# Shaping a nanobody against a YbaB/EbfC family protein

Our target is a nucleoid-associated protein of the YbaB/EbfC family, from Anaplasmataceae. The site is largely helical, with a hydrophobic patch bordered by charged side chains.

Here is the target sequence: MPFDDQKFFDLQNAIKKKLGEFRAHQEPKSFDGQSLGGRVRVKIVLSNFLEYKVQEVRVDPSVLEGEAFMVEDLIKAAFDDAFRKSVEHNKGLISSLMSFHF

And here is our starting nanobody, of 117 residues: QVQLVESGGGLVQPGGSLRLSCAASRSISSFAYVGWYRQAPGKERESVASHEAGGIIRYADSVKGRFTISRDNAKNTVYLQMNSLKPEDTAVYYCTTFLYEGRGFSWGQGTQVTVSS

Backbone model:
């Protein structure tokens, strides 16, 4: 069987593309979460697939007039929203990597 | 300001159902947030379910799949359907809201739910 140079270069390019996608996901990625129509906002940063950091928490003064347990619940909800987005992002990457084949 | 009145509580056996109502003195379309909280004896008040403007609904993990929050704009009423009730659900249940132009939260007086054999 003759060697197909075009299929070889196509495979090389596919591999390089997947490696580039993997390396791009090592770059820090931020996720914004919110609750109460954006009156509570948080930002988390994911790097190296494994490291999360909280970058920002903002609470509108009108919310701070509520009882502490309400404010705590709304902050939790905003973080849950941010983490949900990061999980969806990570699932997309895993699916892309798992679909890699010749 | 808004007045909220809860009703529908009572004594029920484990596995039973109750539907709580929260009647509002203003159109519930004015609410950026509406929620149900509960307080068991000796415990702090905790979130049960919430419904934000834009359709976002959240439930406490302990009630997911058993409780459903809903609203009826025509009746200015928010509901909590509670199915498969457990003794651990025994508490005073409170309705709360945050108005679009409000500051802080408004609360109802609560309705007692008791789940006991």
């Amino acid at each position: 069987m003759p060697f197909d140079d075009q299929k070889f270069f196509d495979l090389q390019n596919a591999i390089k593309k997947k490696l580039g996608e993997f390396r791009a996901h090592q770059e820090p990625k931020s996720f914004d979460g919110q609750s109460l129509g954006g009156r509570v906002r948080v930002k988390i940063v994911l790097s190296n697939f494994l490291e999360y950091k909280v970058q920002e928490v903002r609470v509108d003064p009108s919310v701070l007039e509520g009882e502490a347990f309400m404010v705590e619940d709304l902050i939790k909800a905003a973080f849950d929203d941010a983490f949900r987005k990061s999980v969806e992002h990570n699932k997309g990457l895993i699916s892309s990597l798992m679909s890699f084949h010749f | 300001q808004v007045q909220l009145v809860e009703s529908g509580g009572g004594l029920v056996q484990p596995g039973g159902s109750l539907r709580l109502s929260c009647a509002a003195s203003r159109s519930i379309s004015s609410f950026a947030y509406v929620g149900w909280y509960r307080q068991a004896p000796g415990k702090e008040r905790e979130s049960v379910a919430s419904h934000e403007a834009g359709g976002i609904i959240r439930y406490a993990d302990s009630v997911k799949g058993r409780f459903t929050i809903s609203r009826d704009n025509a009746k200015n009423t928010v509901y909590l359907q509670m199915n498969s009730l457990k003794p651990e659900d025994t508490a005073v249940y409170y309705c709360t809201t945050f108005l679009y132009e409000g500051r802080g939260f408004s609360w109802g007086q609560g309705t007692q739910v008791t789940v006991s054999s």

We number each chain sequentially, without an antibody numbering scheme. Every structure and binding effect we discuss is a computed prediction, not a measurement.

On the target, Leu36 in a loop joins helical Val63, Phe69, Met70 and Leu74 to form the patch. Arg39, on a strand, lies nearby, as do Glu65, Asp73, Lys76 and Asp80. The starting design is our first lead.

## Trial 1: Y33F, G102E, R103I, G104A

With Y33F, G102E, R103I and G104A, binding probably deteriorates sharply. In the lead, Tyr33 of CDR1 rests on target Leu36, Met70 and Leu74. In CDR3, Gly102 grazes target Ser62, Arg103 forms a salt bridge with Glu65, and Gly104 bonds backbone to backbone with Ser62. Isoleucine cannot keep that bridge, and replacing glycines may strain the loop, but the variant has no reliable pose to check.

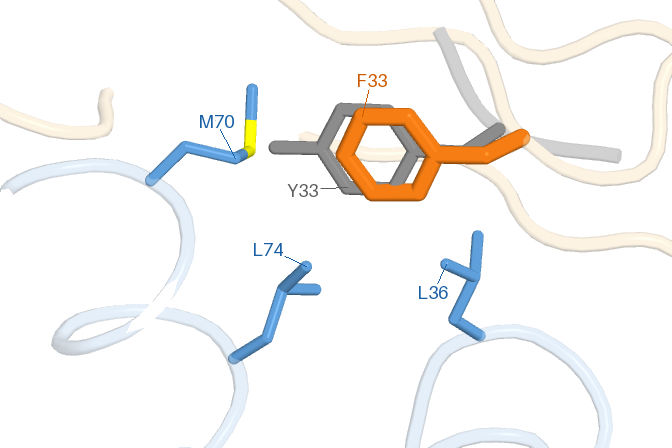
Y33F beside target Leu36, Met70 and Leu74, with the old side chain gray, the new one orange and target residues blue. In every panel, a dashed line is a polar contact in that particular model; the text counts only contacts that most of the models share.

## Trial 2: A32V, G102K, R103F, F105L

Together, A32V, G102K, R103F and F105L seem to hurt predicted binding. The binder gives up Arg103's charge and the ring of Phe105, which lies against target Met70 and Leu74. The variant's placement is uncertain, and we cannot separate the four effects.

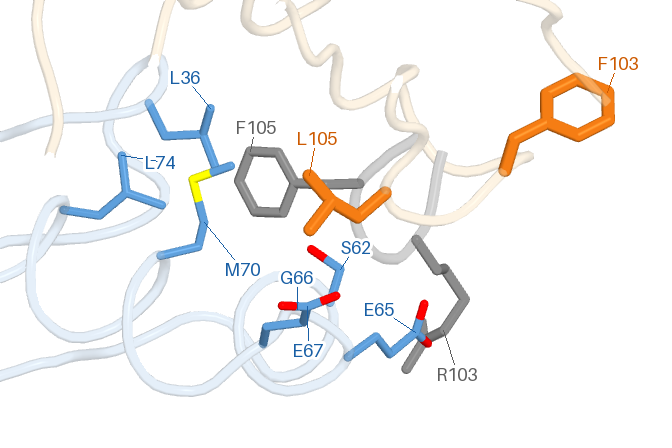
F105L and R103F near target Ser62, Glu65, Met70 and Leu74.

## Trial 3: F105M

If we make F105M, the binder is expected to bind less well. Methionine is hydrophobic too, but flexible, and may cover target Met70 and Leu74 less effectively than a flat ring. Without a dependable pose, that remains an inference.

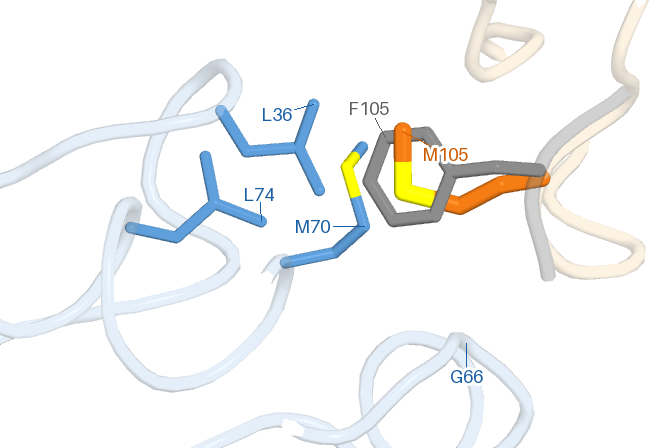
F105M beside target Leu36, Met70 and Leu74.

## Trial 4: R103K, F105I

When R103K and F105I enter the current lead, predicted binding weakens. Lysine keeps a positive charge for target Glu65, though with different geometry, while isoleucine replaces the ring with a branched chain. No clear pose emerges, and either could be responsible.

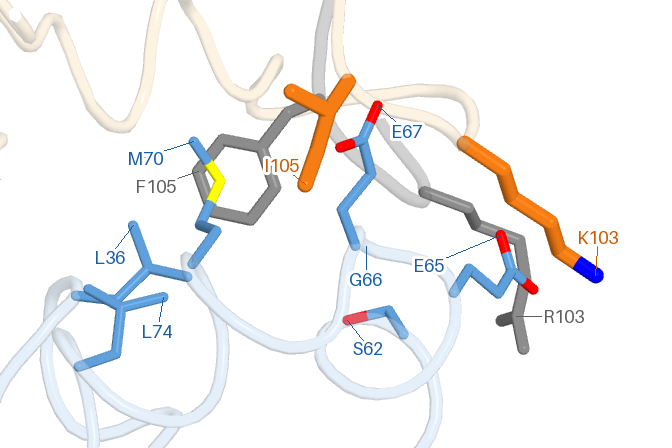
F105I and R103K near target Glu65, Met70 and Leu74.

## Trial 5: R58Y, F98L

The pair R58Y and F98L seems to hurt modelled binding badly. The lead's Arg58, in CDR2, pairs with target Asp80, although it sits near the like charge of Lys76. Its Phe98, in CDR3, nestles among target Leu36, Arg39, Ser62 and Val63, a space leucine may underfill. We get no trustworthy pose to settle it.

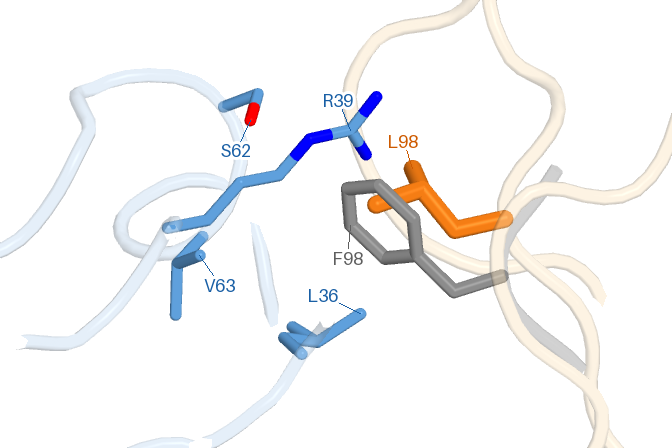
F98L among target Leu36, Arg39, Ser62 and Val63.

## Trial 6: F105L

Taken on its own, F105L appears to disfavor predicted binding. The placement is again unresolved, but as with methionine, hydrophobicity alone seems insufficient against target Met70 and Leu74.

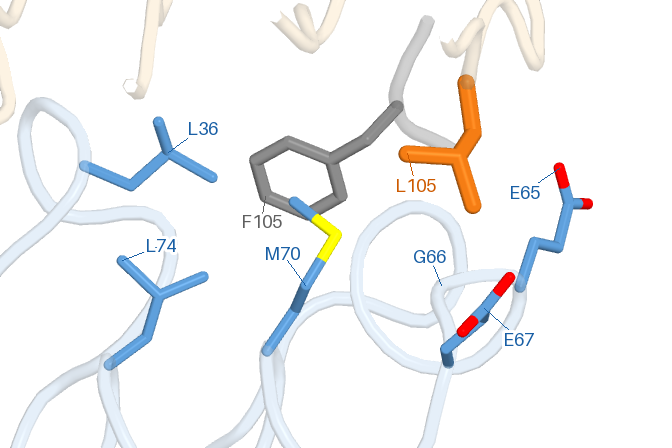
F105L beside target Leu36, Met70 and Leu74.

## Trial 7: F105Y

For the F105Y variant, binding probably deteriorates. The ring survives, but its new hydroxyl may be awkward to bury near target Met70 and Leu74. We lack a firm pose, yet the substitutions here suggest a preference for a flat, wholly nonpolar ring.

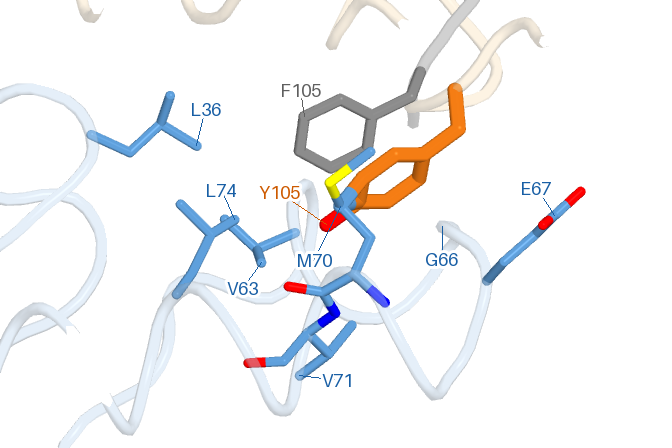
F105Y near target Val63, Met70, Val71 and Leu74.

## Trial 8: A32F, R58F, R103T, G104T

Combining A32F, R58F, R103T and G104T seems to cost a great deal of predicted binding. Both binder arginines go, removing the charges that pair with target Asp80 and Glu65. Threonine may also crowd Gly104's close approach to target Ser62. The variant cannot be placed with confidence, so the cause stays open.

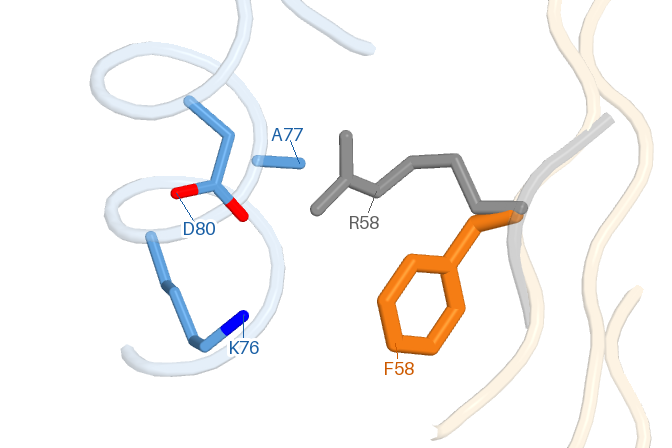
R58F laid onto the earlier design's pose, near target Lys76, Ala77 and Asp80.

## Trial 9: A32L

If we make A32L, the binder is expected to bind better. In CDR1, Ala32 only brushes target Leu36 and Arg39, whereas leucine settles against both. The longer hydrophobic chain plausibly fills spare room at the patch's edge. This becomes the current lead.

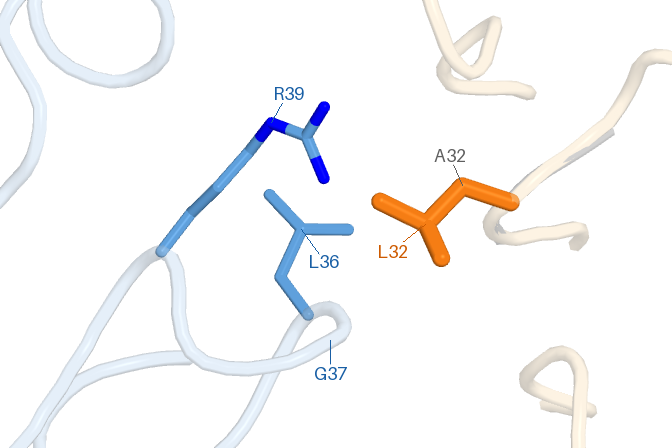
A32L beside target Leu36, Gly37 and Arg39.

## Trial 10: E52L, T96Y, L99F, Y100R

When we introduce E52L, T96Y, L99F and Y100R, predicted binding improves. Notice that the pose shifts. In CDR2, Glu52 bonded to the backbone of target Leu36 and Gly37; Leu52 instead lightly touches Asp73, Leu74 and Ala77. In CDR3, Thr96 hardly reached target Met70, while Tyr96 lies against both Phe69 and Met70. Phe99 just grazes target Arg39, and Arg100 keeps the backbone hydrogen bond to it.

Elsewhere, binder Tyr33 leaves Leu36 and takes over from Tyr37 in hydrogen bonding to target Asp73, and binder Leu32 loses its packing on Arg39. Better coverage of the patch may explain the gain, but this trial credits no single mutation. All four carry forward.

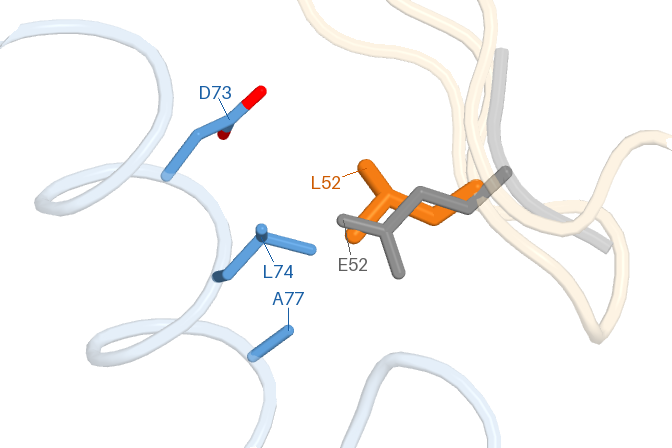
E52L with the old binder laid onto the new pose, near target Asp73, Leu74 and Ala77.

## Trial 11: L32V, Y33F, L52R, F105W

The set L32V, Y33F, L52R and F105W seems to damage modelled binding severely. Val32 still meets target Leu36, and Arg52 makes only glancing contact. Trp105 keeps target Gly66 and Met70 and adds a hydrogen bond to Val63's backbone. Phe33, however, has no hydroxyl for target Asp73, and binder Ser50 and Arg58 lose their hydrogen bonds to that residue too. Stripping the aspartate of partners is a plausible cause.

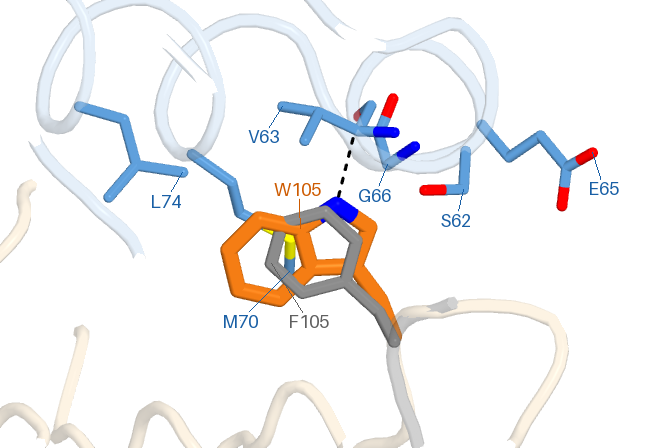
F105W near target Val63, Gly66, Met70 and Leu74.

## Trial 12: Y96T

By itself, Y96T appears strongly unfavorable for predicted binding. Threonine keeps target Met70 but loses Phe69, and the hydrogen bonds from binder Tyr33 and Arg58 to Asp73 vanish as well. So in this pose, the large ring probably both covers the patch and steadies the neighboring contacts.

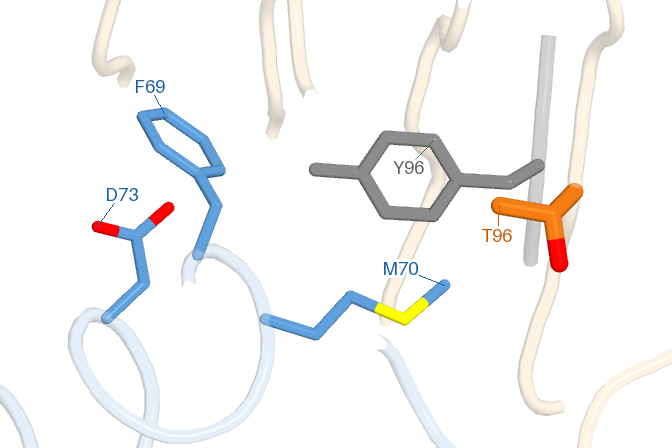
Y96T beside target Phe69, Met70 and Asp73.

## Trial 13: S50A, G104M

With S50A and G104M, binding probably falls steeply. Alanine removes the CDR2 hydroxyl that bonds to target Asp73, and methionine adds bulk where Gly104 skims target Ser62. Either could matter, and no convincing pose is available.

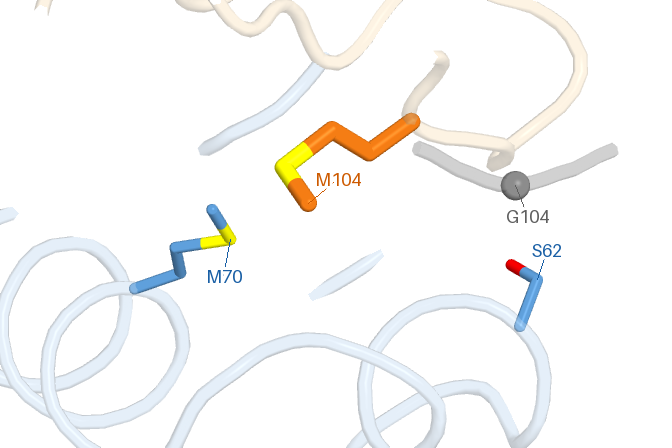
G104M laid onto the earlier design's pose, near target Ser62 and Met70.

## Trial 14: R58Q, G102E

Together, R58Q and G102E seem to hurt predicted binding. Arg58 forms salt bridges with target Asp73 and Asp80 and leans on Lys76 and Ala77, whereas glutamine hardly engages that helix. Glu102 loses the backbone hydrogen bond that glycine makes to target Arg39. Both positions give up contacts, perhaps with too little in return.

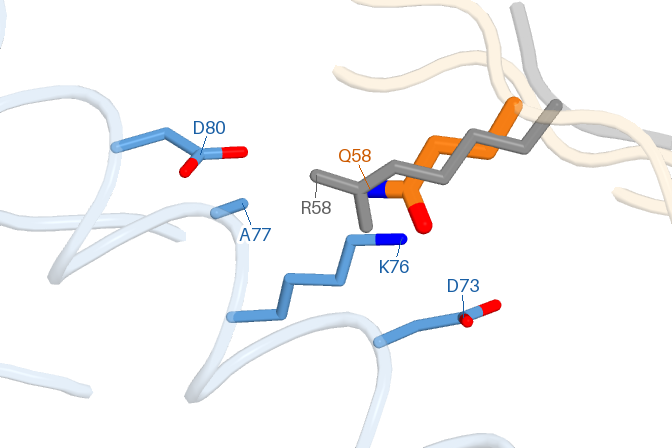
R58Q near target Asp73, Lys76, Ala77 and Asp80.

## Trial 15: F31L, R58Y

If we make F31L and R58Y, the binder is expected to bind better. Position 31, in CDR1, has no lasting target contact before or after. Tyr58 gives up the salt bridges but lies against target Asp73 and Lys76, and binder Tyr33 regains Leu36. A ring may offer packing that glutamine lacks, without arginine's repulsion from Lys76. Neither mutation is isolated, though, and R58Y fared very poorly alongside F98L in the earlier lead. Both carry forward.

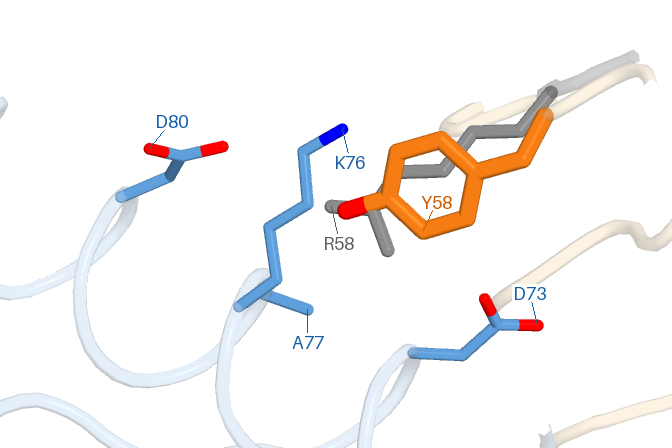
R58Y near target Asp73, Lys76, Ala77 and Asp80.

## Trial 16: Y33T, L52F

When Y33T and L52F enter the current lead, predicted binding weakens greatly. Phe52 sits more fully on target Asp73, Leu74 and Ala77 than leucine did, and binder Ser47 gains a hydrogen bond to Asp73. But Thr33 keeps only target Leu36, losing Met70, Leu74 and its bond to Asp73, while binder Phe98 slips off Ser62. The gains apparently cannot offset those losses.

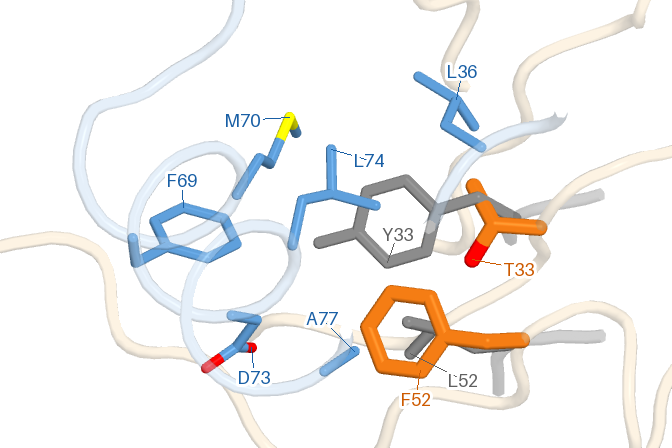
Y33T and L52F near target Leu36, Met70, Asp73, Leu74 and Ala77.

## What this target wants

The best design comes from trial 15 and carries F31L, A32L, E52L, R58Y, T96Y, L99F and Y100R. It is predicted to bind far better than the start, with moderate confidence in its interface.

Here is its sequence: QVQLVESGGGLVQPGGSLRLSCAASRSISSLLYVGWYRQAPGKERESVASHLAGGIIYYADSVKGRFTISRDNAKNTVYLQMNSLKPEDTAVYYCYTFFREGRGFSWGQGTQVTVSS

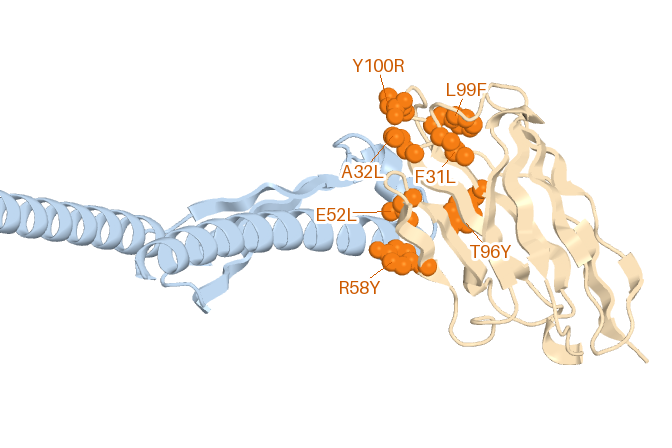
The final complex, with the target pale blue, the binder pale orange and side chains that differ from the start as orange spheres.

The predictions favor a largely aromatic cover for the hydrophobic patch. The binder's Tyr96 takes target Phe69 and Met70, Phe105 takes Val63 and Met70, and Phe98 and Leu32 meet Leu36, with framework Tyr37 and Trp107 assisting. Single mutations support positions 32, 96 and 105 most directly, although the tests at 105 precede the pose shift.

Around the patch, the models favor hydroxyls at binder Tyr33 and Ser50 for target Asp73, a neutral ring at 58 beside Lys76, and backbone hydrogen bonds from positions 100 and 102 to Arg39. That evidence comes from combined mutations, so we hold it more loosely.

The predictions argue against shrinking Tyr96 or swapping Phe105 for an aliphatic or hydroxyl-bearing side chain. More tentatively, they discourage replacing Tyr33 or Phe98, adding side chains at Gly102 and Gly104, and leaving target Asp73 short of hydrogen-bond partners.